# Side-chain replacements in a minibinder against an Amycolatopsis cyclase

The starting design is a helical minibinder of 77 residues, modelled against a cyclase from Amycolatopsis.

Target sequence: MVTTEEQTRSSITIAAAPAVVMAAIADFESYPRWAAEIIHSEILEPGTDGRAHRVRMHIDAAAIRDEQVLRYRWDGDRSVQWTLESSRILHSLDGSYTLTATDAGTLVTYRLTLVLKVKVLGVLRRQAERIIIERALAGLARHVMAPAS

Starting binder sequence: RARRLRRRFRRALRRALRYLRRTEGRGGGASRELIRIAEEALDKLDEVDDDDLEIFVEVYAFMLYLIKTHYRRHHHR

Folding the sequences together gives this model.
Amino acid sequence: MVTTEEQTRSSITIAAAPAVVMAAIADFESYPRWAAEIIHSEILEPGTDGRAHRVRMHIDAAAIRDEQVLRYRWDGDRSVQWTLESSRILHSLDGSYTLTATDAGTLVTYRLTLVLKVKVLGVLRRQAERIIIERALAGLARHVMAPAS
Amino acid sequence: RARRLRRRFRRALRRALRYLRRTEGRGGGASRELIRIAEEALDKLDEVDDDDLEIFVEVYAFMLYLIKTHYRRHHHR
Repeated sequence: MVTTEEQTRSSITIAAAPAVVMAAIADFESYPRWAAEIIHSEILEPGTDGRAHRVRMHIDAAAIRDEQVLRYRWDGDRSVQWTLESSRILHSLDGSYTLTATDAGTLVTYRLTLVLKVKVLGVLRRQAERIIIERALAGLARHVMAPAS
Repeated sequence: RARRLRRRFRRALRRALRYLRRTEGRGGGASRELIRIAEEALDKLDEVDDDDLEIFVEVYAFMLYLIKTHYRRHHHR
């Protein structure tokens, strides 16, 4: 049996049902409130049931500004995956959330692979992936659990 | 020109390394990671084609940003 190379991933449990968590993930206009480096999100191709197929994200990370166009594929409240169409600094990006119902709420697993336009050591690339994942999971959890305004 | 950007970035990396190495005991794990990233950037800088230099600078600046802000969230809440 040939195993695939392991993709960078991490998980968090959020005390909310999978449908609630996925609705938050699908609400791209709210991303600036919980994903701090994303200063604006724009739906380029809406989907059915509010599940967009293409999104533009405007990134401002200190000295870096990037505009990323992402293509999304959805599987109910079980998973969502996305790939990069364009970016200033990335060659490709492959990400996904998988949601599993648990007694405590939802186990959210985020998987991410980045390929940068400039080659860097693999250990540094994987560290960037890990940091991005950890921030996204923590931000999503805080956003889902925040009181409604 | 590319030559000017390469010189400016090299100088910035060396300046950052002098600071980080002098203060490493006070910065803990974040300092070691930032040193490693800056050292790699400096090591590779002369190999980067002029056409790729701006993206090279942006990528390394991005990685430095990620580590710096990650350390704050994990060590000094």

The binder's third helix forms most of the interface. Its F56, V59, Y60, F62, M63 and L66 cover a largely hydrophobic surface that includes the target's I64, I89, V118, V120, L124 and I131. Binder E58 makes a salt bridge with target R88, while binder Y65 and T69 form hydrogen bonds with target E37 and R135. From the second helix, E33, I37 and E40 reach the target's Q127, L124 and L121.

All structures and outcomes here come from computation, and none from measurement. Each variant is built on and compared with the template, meaning the best design so far.

## T69D

Is the T69D variant expected to keep, gain or lose binding?

It is likely to lose binding. In the third helix, T69's hydrogen bond to target R135 becomes a salt bridge, but the aspartate also lies near target E37. Repulsion there, or aspartate's poor fit to helices, may outweigh the new pairing. The template stays.

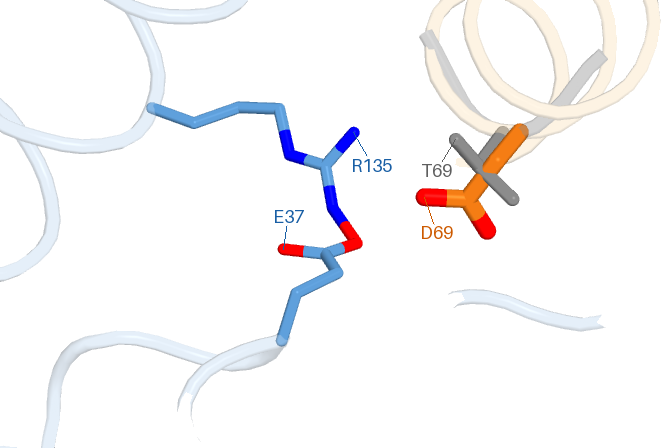
T69D beside target E37 and R135, with the old side chain gray, the new one orange and target residues blue. The close-ups each come from a single predicted structure, whose polar contacts are dashed; the discussion ignores those that don't recur across predictions.

## A61L+Y65Q

Is predicted binding lower or higher after A61L+Y65Q?

Lower. Binder A61 only grazes target I64, and the longer leucine reaches target A63. Glutamine at 65 keeps the tyrosine's contact with target A62 but gives up target A61 and the hydrogen bond to E37. Either replacement could be responsible, and neither is kept.

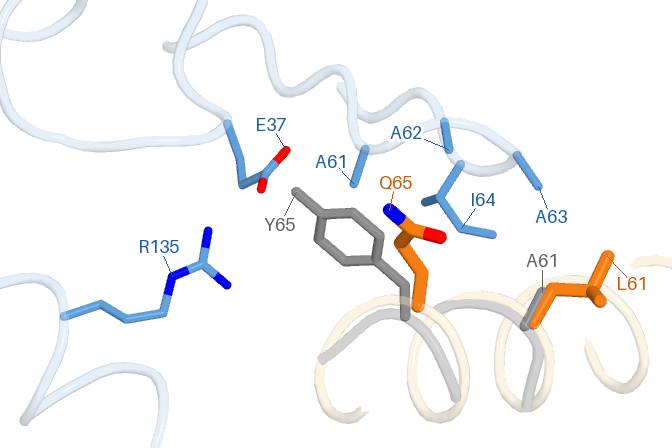
A61L+Y65Q with target E37, A61, A62, A63 and I64.

## K44Y+Y60N+T69N

What effect does K44Y+Y60N+T69N have on modelled binding?

A very unfavourable one. In the template, K44 brushes target K119, Y60 rests on target V120, and T69 bonds to target R135. The variant cannot be placed reliably, so its contacts are unknown. Losing the ring at 60 is one possible cause, and the template stands.

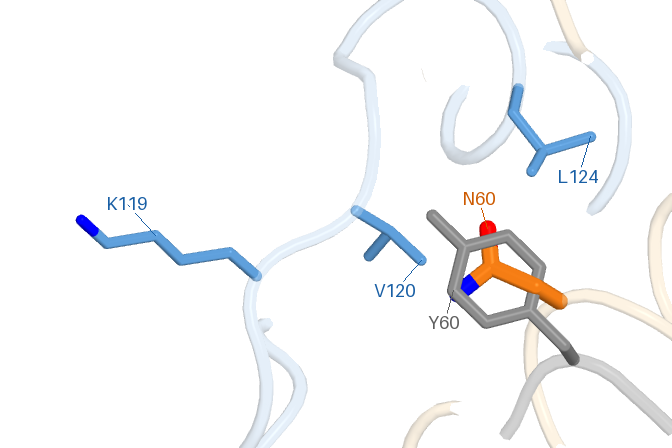
Y60N with target K119, V120 and L124.

## Y65E+T69D

How does predicted affinity change with Y65E+T69D?

It falls. Binder D69 again pairs with target R135, while E65 touches target A62 but loses the tyrosine's contacts with target E37 and A61. Acidic side chains may be unwelcome near E37, though T69D already does worse alone. Both are dropped.

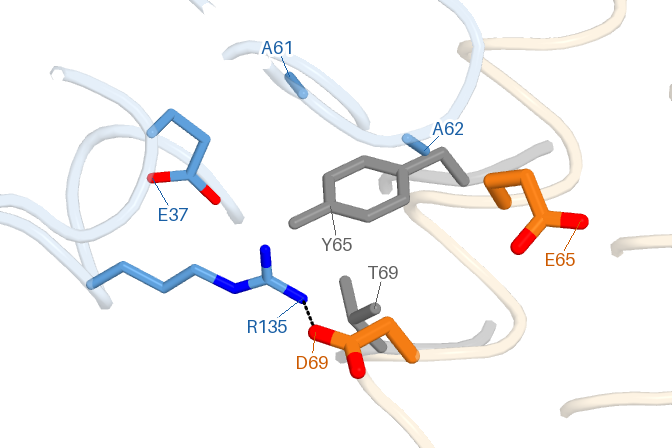
Y65E+T69D with target E37, A61, A62 and R135.

## I37G+E40S+M63F

If the binder carried I37G+E40S+M63F, would its predicted binding get stronger?

Yes, it would. Binder M63 touches target V120 and L124, and phenylalanine extends that reach to L116, R125 and A128. In the second helix, G37 nearly lets go of target L124, and S40 stays against target L121 without the glutamate's backbone hydrogen bond. Binder Y60 gains L124, while Y65 loses target E37 and A61.

A broad ring filling a hydrophobic hollow is a plausible explanation, but the smaller neighbours may also help the helices settle. All three replacements enter the template.

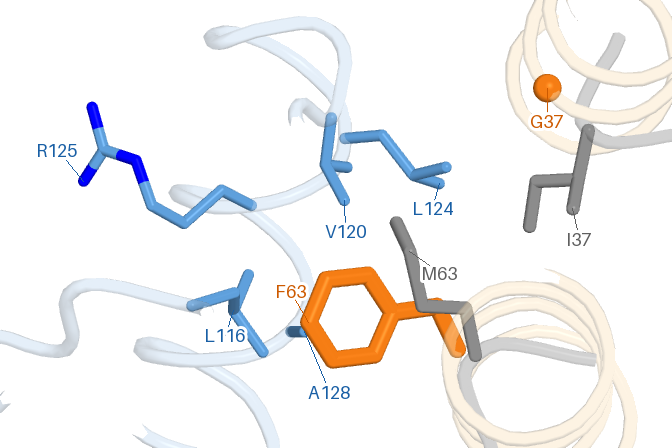
M63F and I37G with target L116, V120, L124, R125 and A128.

## E58H+Y60W

Is E58H+Y60W worth making?

Probably not, as binding is predicted to fall sharply. The pair removes the glutamate that bridges to target R88 and puts a bulkier ring where Y60 meets target V120 and L124. No dependable arrangement emerges to show which matters more, and the pair is discarded.

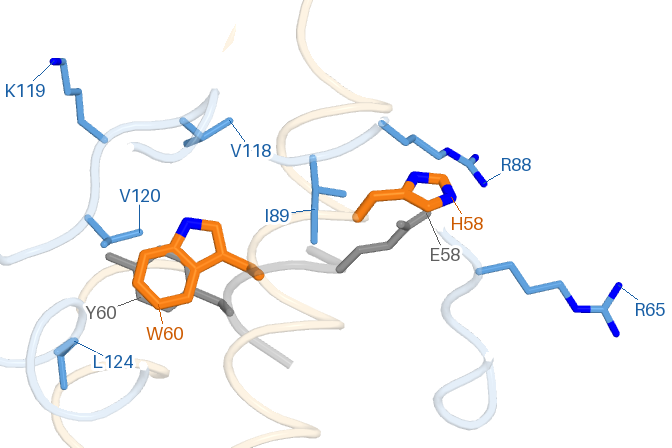
E58H+Y60W with target R88, I89, V118, V120 and L124.

## T69V+R73P

Should T69V+R73P keep, gain or lose binding?

A loss is expected. Valine cannot make T69's hydrogen bond to target R135. Proline removes the positive charge that R73 holds near that same arginine, but probably disturbs the end of the third helix. Neither new residue holds a contact with the target, and although binder H70 gains target E134, the template is unchanged.

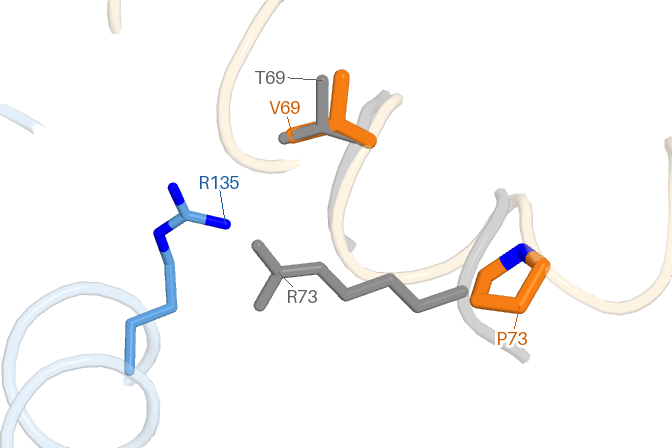
T69V+R73P with target R135.

## E58I

Does E58I leave predicted binding lower or higher?

Far lower. Isoleucine cannot reproduce E58's salt bridge to target R88, and the binder no longer finds a convincing position. A branched, nonpolar side chain appears ill suited to this charged edge of the site. E58 stays.

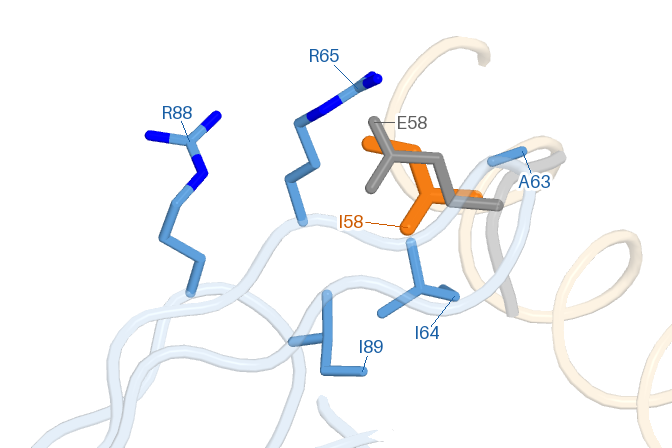
E58I with target A63, I64, R65, R88 and I89.

## F62L

How does F62L affect modelled binding?

Unfavourably. Binder F62 spans A61 and I64 on a target strand, whereas leucine reaches only I64. Binder E58 also comes against I64, but the smaller side chain at 62 probably leaves this patch less well covered. The phenylalanine is retained.

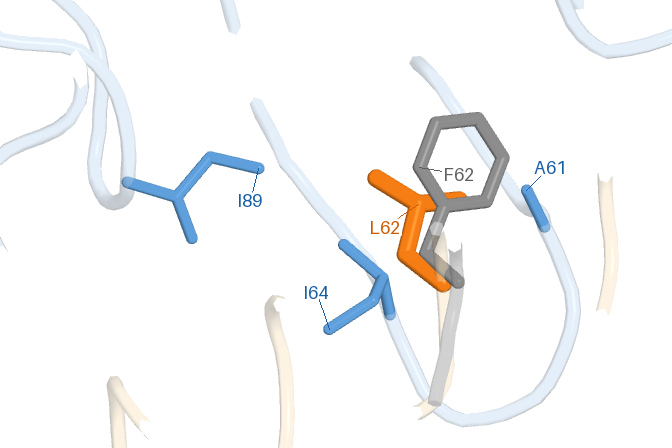
F62L with target A61, I64 and I89.

## E33T+H70R

What happens to predicted affinity with E33T+H70R?

It rises. Arginine at 70 preserves the histidine's contact with target I131 and adds a salt bridge to target E134, a natural fit for a long chain with a charged tip. At 33, threonine trades the glutamate's hydrogen bond with target Q127 for contact with L124. Binder E58 gains target A63 and I67 gains L124, while T69's bond to R135 lapses. The credit cannot be divided, and both replacements join the template.

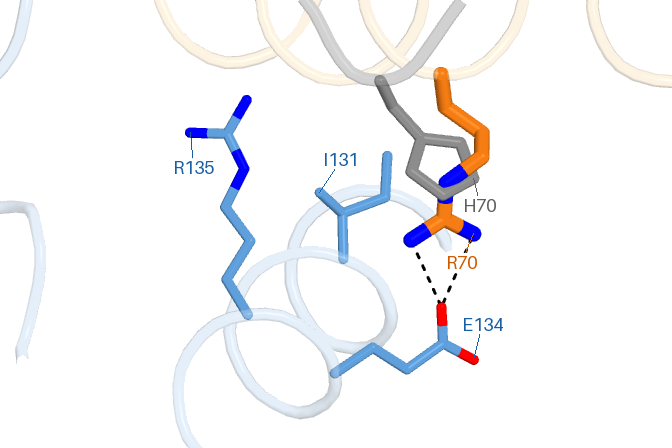
H70R with target I131, E134 and R135.

## E58F+L64F+R70I

Would E58F+L64F+R70I make predicted binding stronger?

No, it would weaken greatly. Nonpolar residues replace the binder's partners for target R88 and E134, and a ring replaces L64, which only skims target L124. The complex is too uncertain to read, though the lost charge pairs are reasonable suspects. None is carried forward.

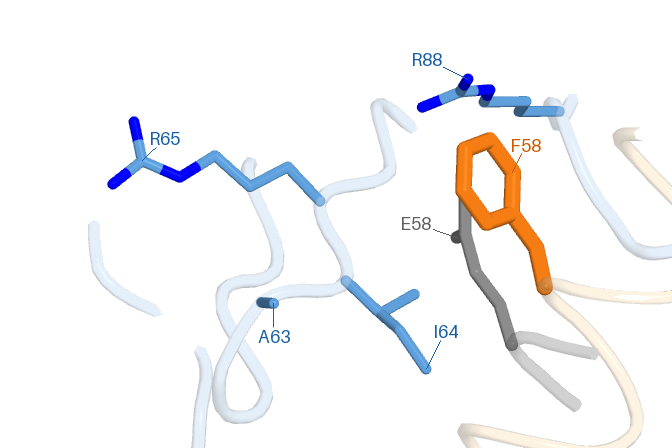
E58F with target A63, I64, R65 and R88.

## D43A

Is there anything to gain from D43A?

Not for binding, where essentially no change is expected. Position 43 lies in the second helix, and neither aspartate nor alanine makes a lasting contact with the target. The template keeps D43.

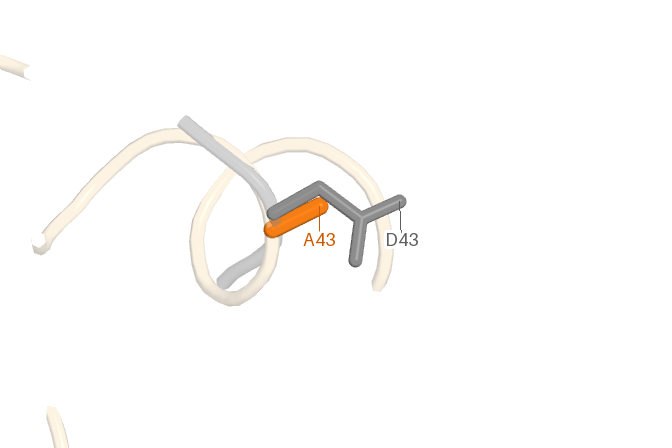
D43A, with no target residue near enough to be drawn.

## Y60F

Is Y60F likely to keep, gain or lose binding?

It is likely to lose a great deal. In this template, Y60 lies against target V120 and L124 and forms a hydrogen bond to the backbone of L121. Phenylalanine lacks the hydroxyl and keeps only L124, even as binder T69 recovers its bond to R135. A polar group on the ring may help seat it beside this target loop, and Y60 stays.

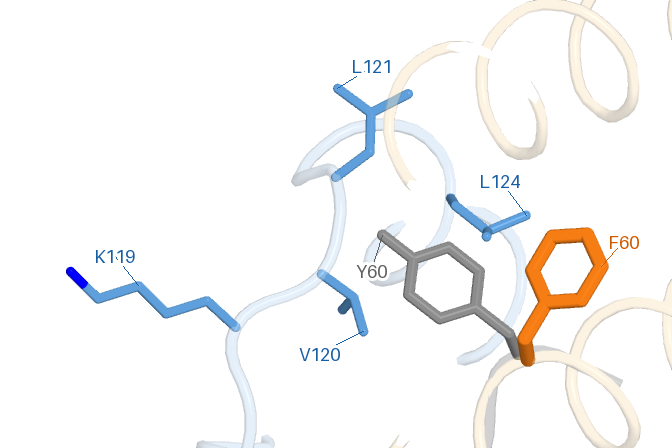
Y60F with target K119, V120, L121 and L124.

## L64Y+L66Y

Is modelled binding lower or higher with L64Y+L66Y?

Much lower. Binder L66 nestles among A128, I131 and I132 on a target helix. Tyrosine keeps I131 but otherwise turns to target E37, A62 and R135, bonding with E37, while Y64 loses the leucine's faint touch on L124. Binder Y60 also loses its backbone bond, F63 loses target L116, and I67 loses L124. This suggests that added bulk shifts the third helix, and both leucines remain.

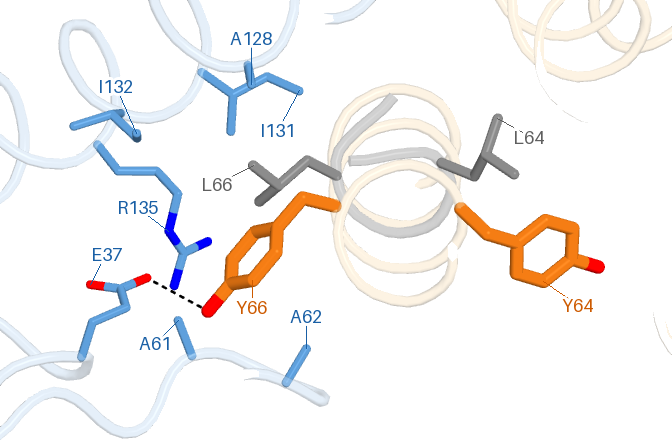
L64Y+L66Y with target E37, A62, A128, I131, I132 and R135.

## E58H+Y60H

What does E58H+Y60H do to predicted binding?

It leaves it about the same. H58 keeps target A63 without the salt bridge to R88, H60 keeps target V120 without L124 or the bond to L121, and binder V59 gains target I89. The contacts do not explain this tolerance. Histidine's polar ring may be a passable substitute at both positions, so neither lost bond appears indispensable. The template is unchanged.

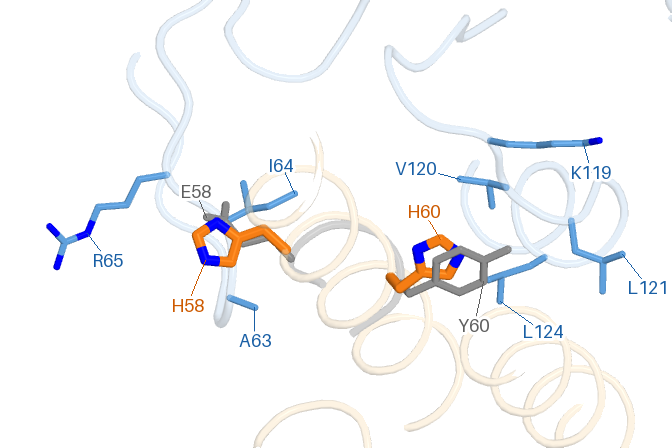
E58H+Y60H with target A63, I64, V120, L121 and L124.

## I67V

Which way does predicted affinity move with I67V?

It goes up. Valine meets the same target residues as isoleucine, namely L124, Q127 and I131, and binder E58 gains target I64. The contacts reveal little, but a slightly shorter side chain may let the binder and target helices sit together more comfortably. V67 enters the template.

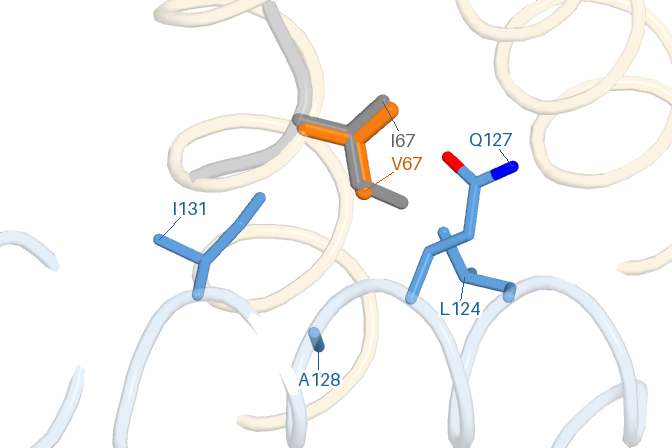
I67V with target L124, Q127, A128 and I131.

## S40I+F56Y+E58D

With S40I+F56Y+E58D, would the binder be expected to hold more tightly?

No, far less tightly. I40 keeps the contact with target L121, and Y56 rests on target V118, which F56 only brushes. The shorter D58 retains the salt bridge to R88 but loses target A63 and I64. Binder T69 regains R135, yet I55 leaves target I89, L64 leaves L124, and Y60 loses its backbone bond. The salt bridge alone seems unable to preserve the fit, and the set is dropped.

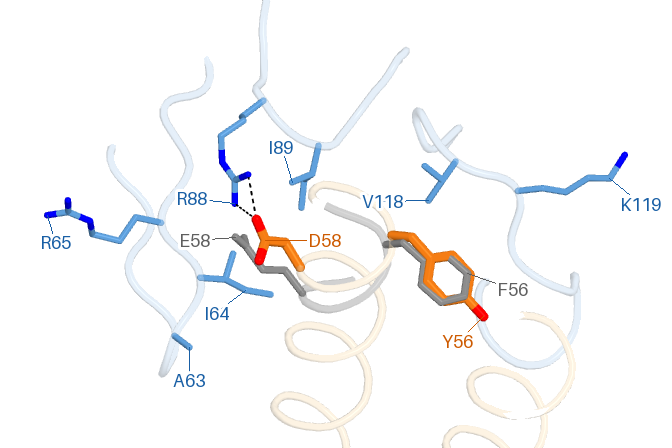
F56Y and E58D with target A63, I64, R88 and V118.

## L64F

Would L64F be worthwhile?

Probably not, since binding is predicted to fall. Both side chains touch target L124. With the ring present, binder K44 and F56 gain target K119 and V118, while T33 and E58 lose target Q127 and I64. The extra bulk may tilt the binder slightly, and L64 stays.

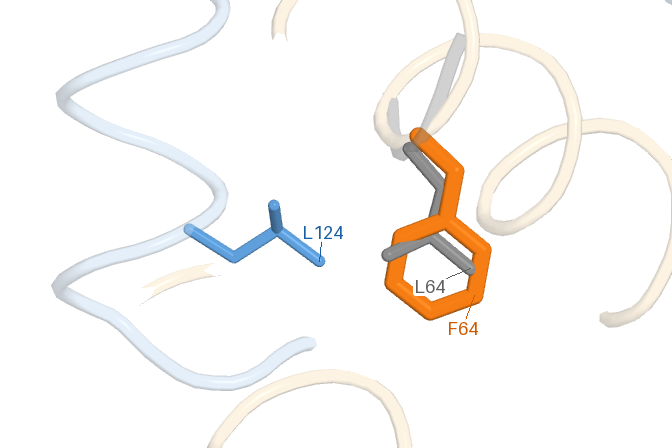
L64F with target L124.

## R36M+F56L+E58H

Is R36M+F56L+E58H expected to keep, gain or lose binding?

A large loss is expected. In the template, R36 is at the fringe of target L121, F56 skims target V118 and K119, and E58 meets target A63, I64 and R88. The variant has no trustworthy placement. Because H58 is tolerated alongside H60, it cannot simply take the blame. The template stands.

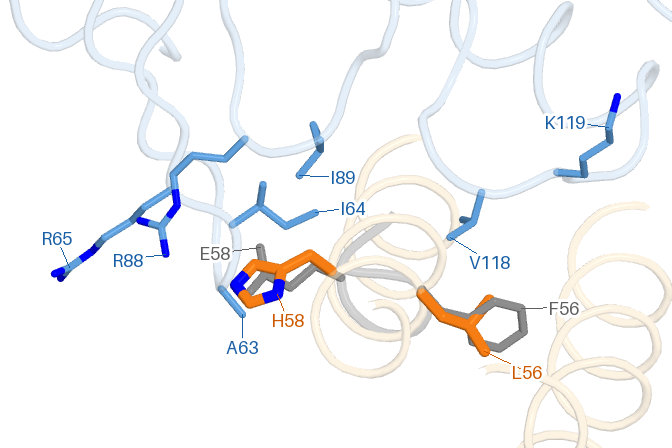
F56L and E58H with target A63, I64, R88, V118 and K119.

## The resulting design

The best design carries E33T+I37G+E40S+M63F+I67V+H70R. Its interface is modelled with confidence, and its predicted binding is far better than that of the starting design.

Final binder sequence: RARRLRRRFRRALRRALRYLRRTEGRGGGASRTLIRGAESALDKLDEVDDDDLEIFVEVYAFFLYLVKTRYRRHHHR

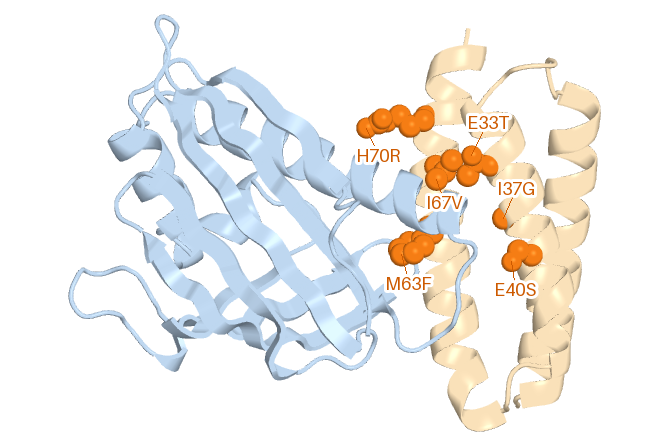
The whole final complex, with the target pale blue, the binder pale orange and side chains that differ from the start shown as orange spheres.

## What does this target want from a binder?

The predictions favour a helix with a closely fitted hydrophobic face. Binder F62 covers target A61 and I64, F63 fills the space among L116, V120, L124, R125 and A128, and L66 meets A128, I131 and I132. I55 and V59 extend this face toward V118. Beside target L124, modest size is preferred, with leucine over phenylalanine at 64 and valine over isoleucine at 67.

Around that face, the predictions favour polar side chains matched to their neighbours: glutamate at 58 by target R88, tyrosine at 60 by the backbone of L121, and arginine at 70 by E134. Histidines at 58 and 60 together are tolerated. The small second-helix residues T33, G37 and S40 belong to improved variants, but like F63 and R70 they are never tested alone.

The models argue against nonpolar residues at 58, phenylalanine at 60, leucine at 62, aspartate at 69, and tyrosines at 64 and 66 together. An added salt bridge or hydrogen bond does not by itself predict better binding, and seems useful only when the surrounding fit survives.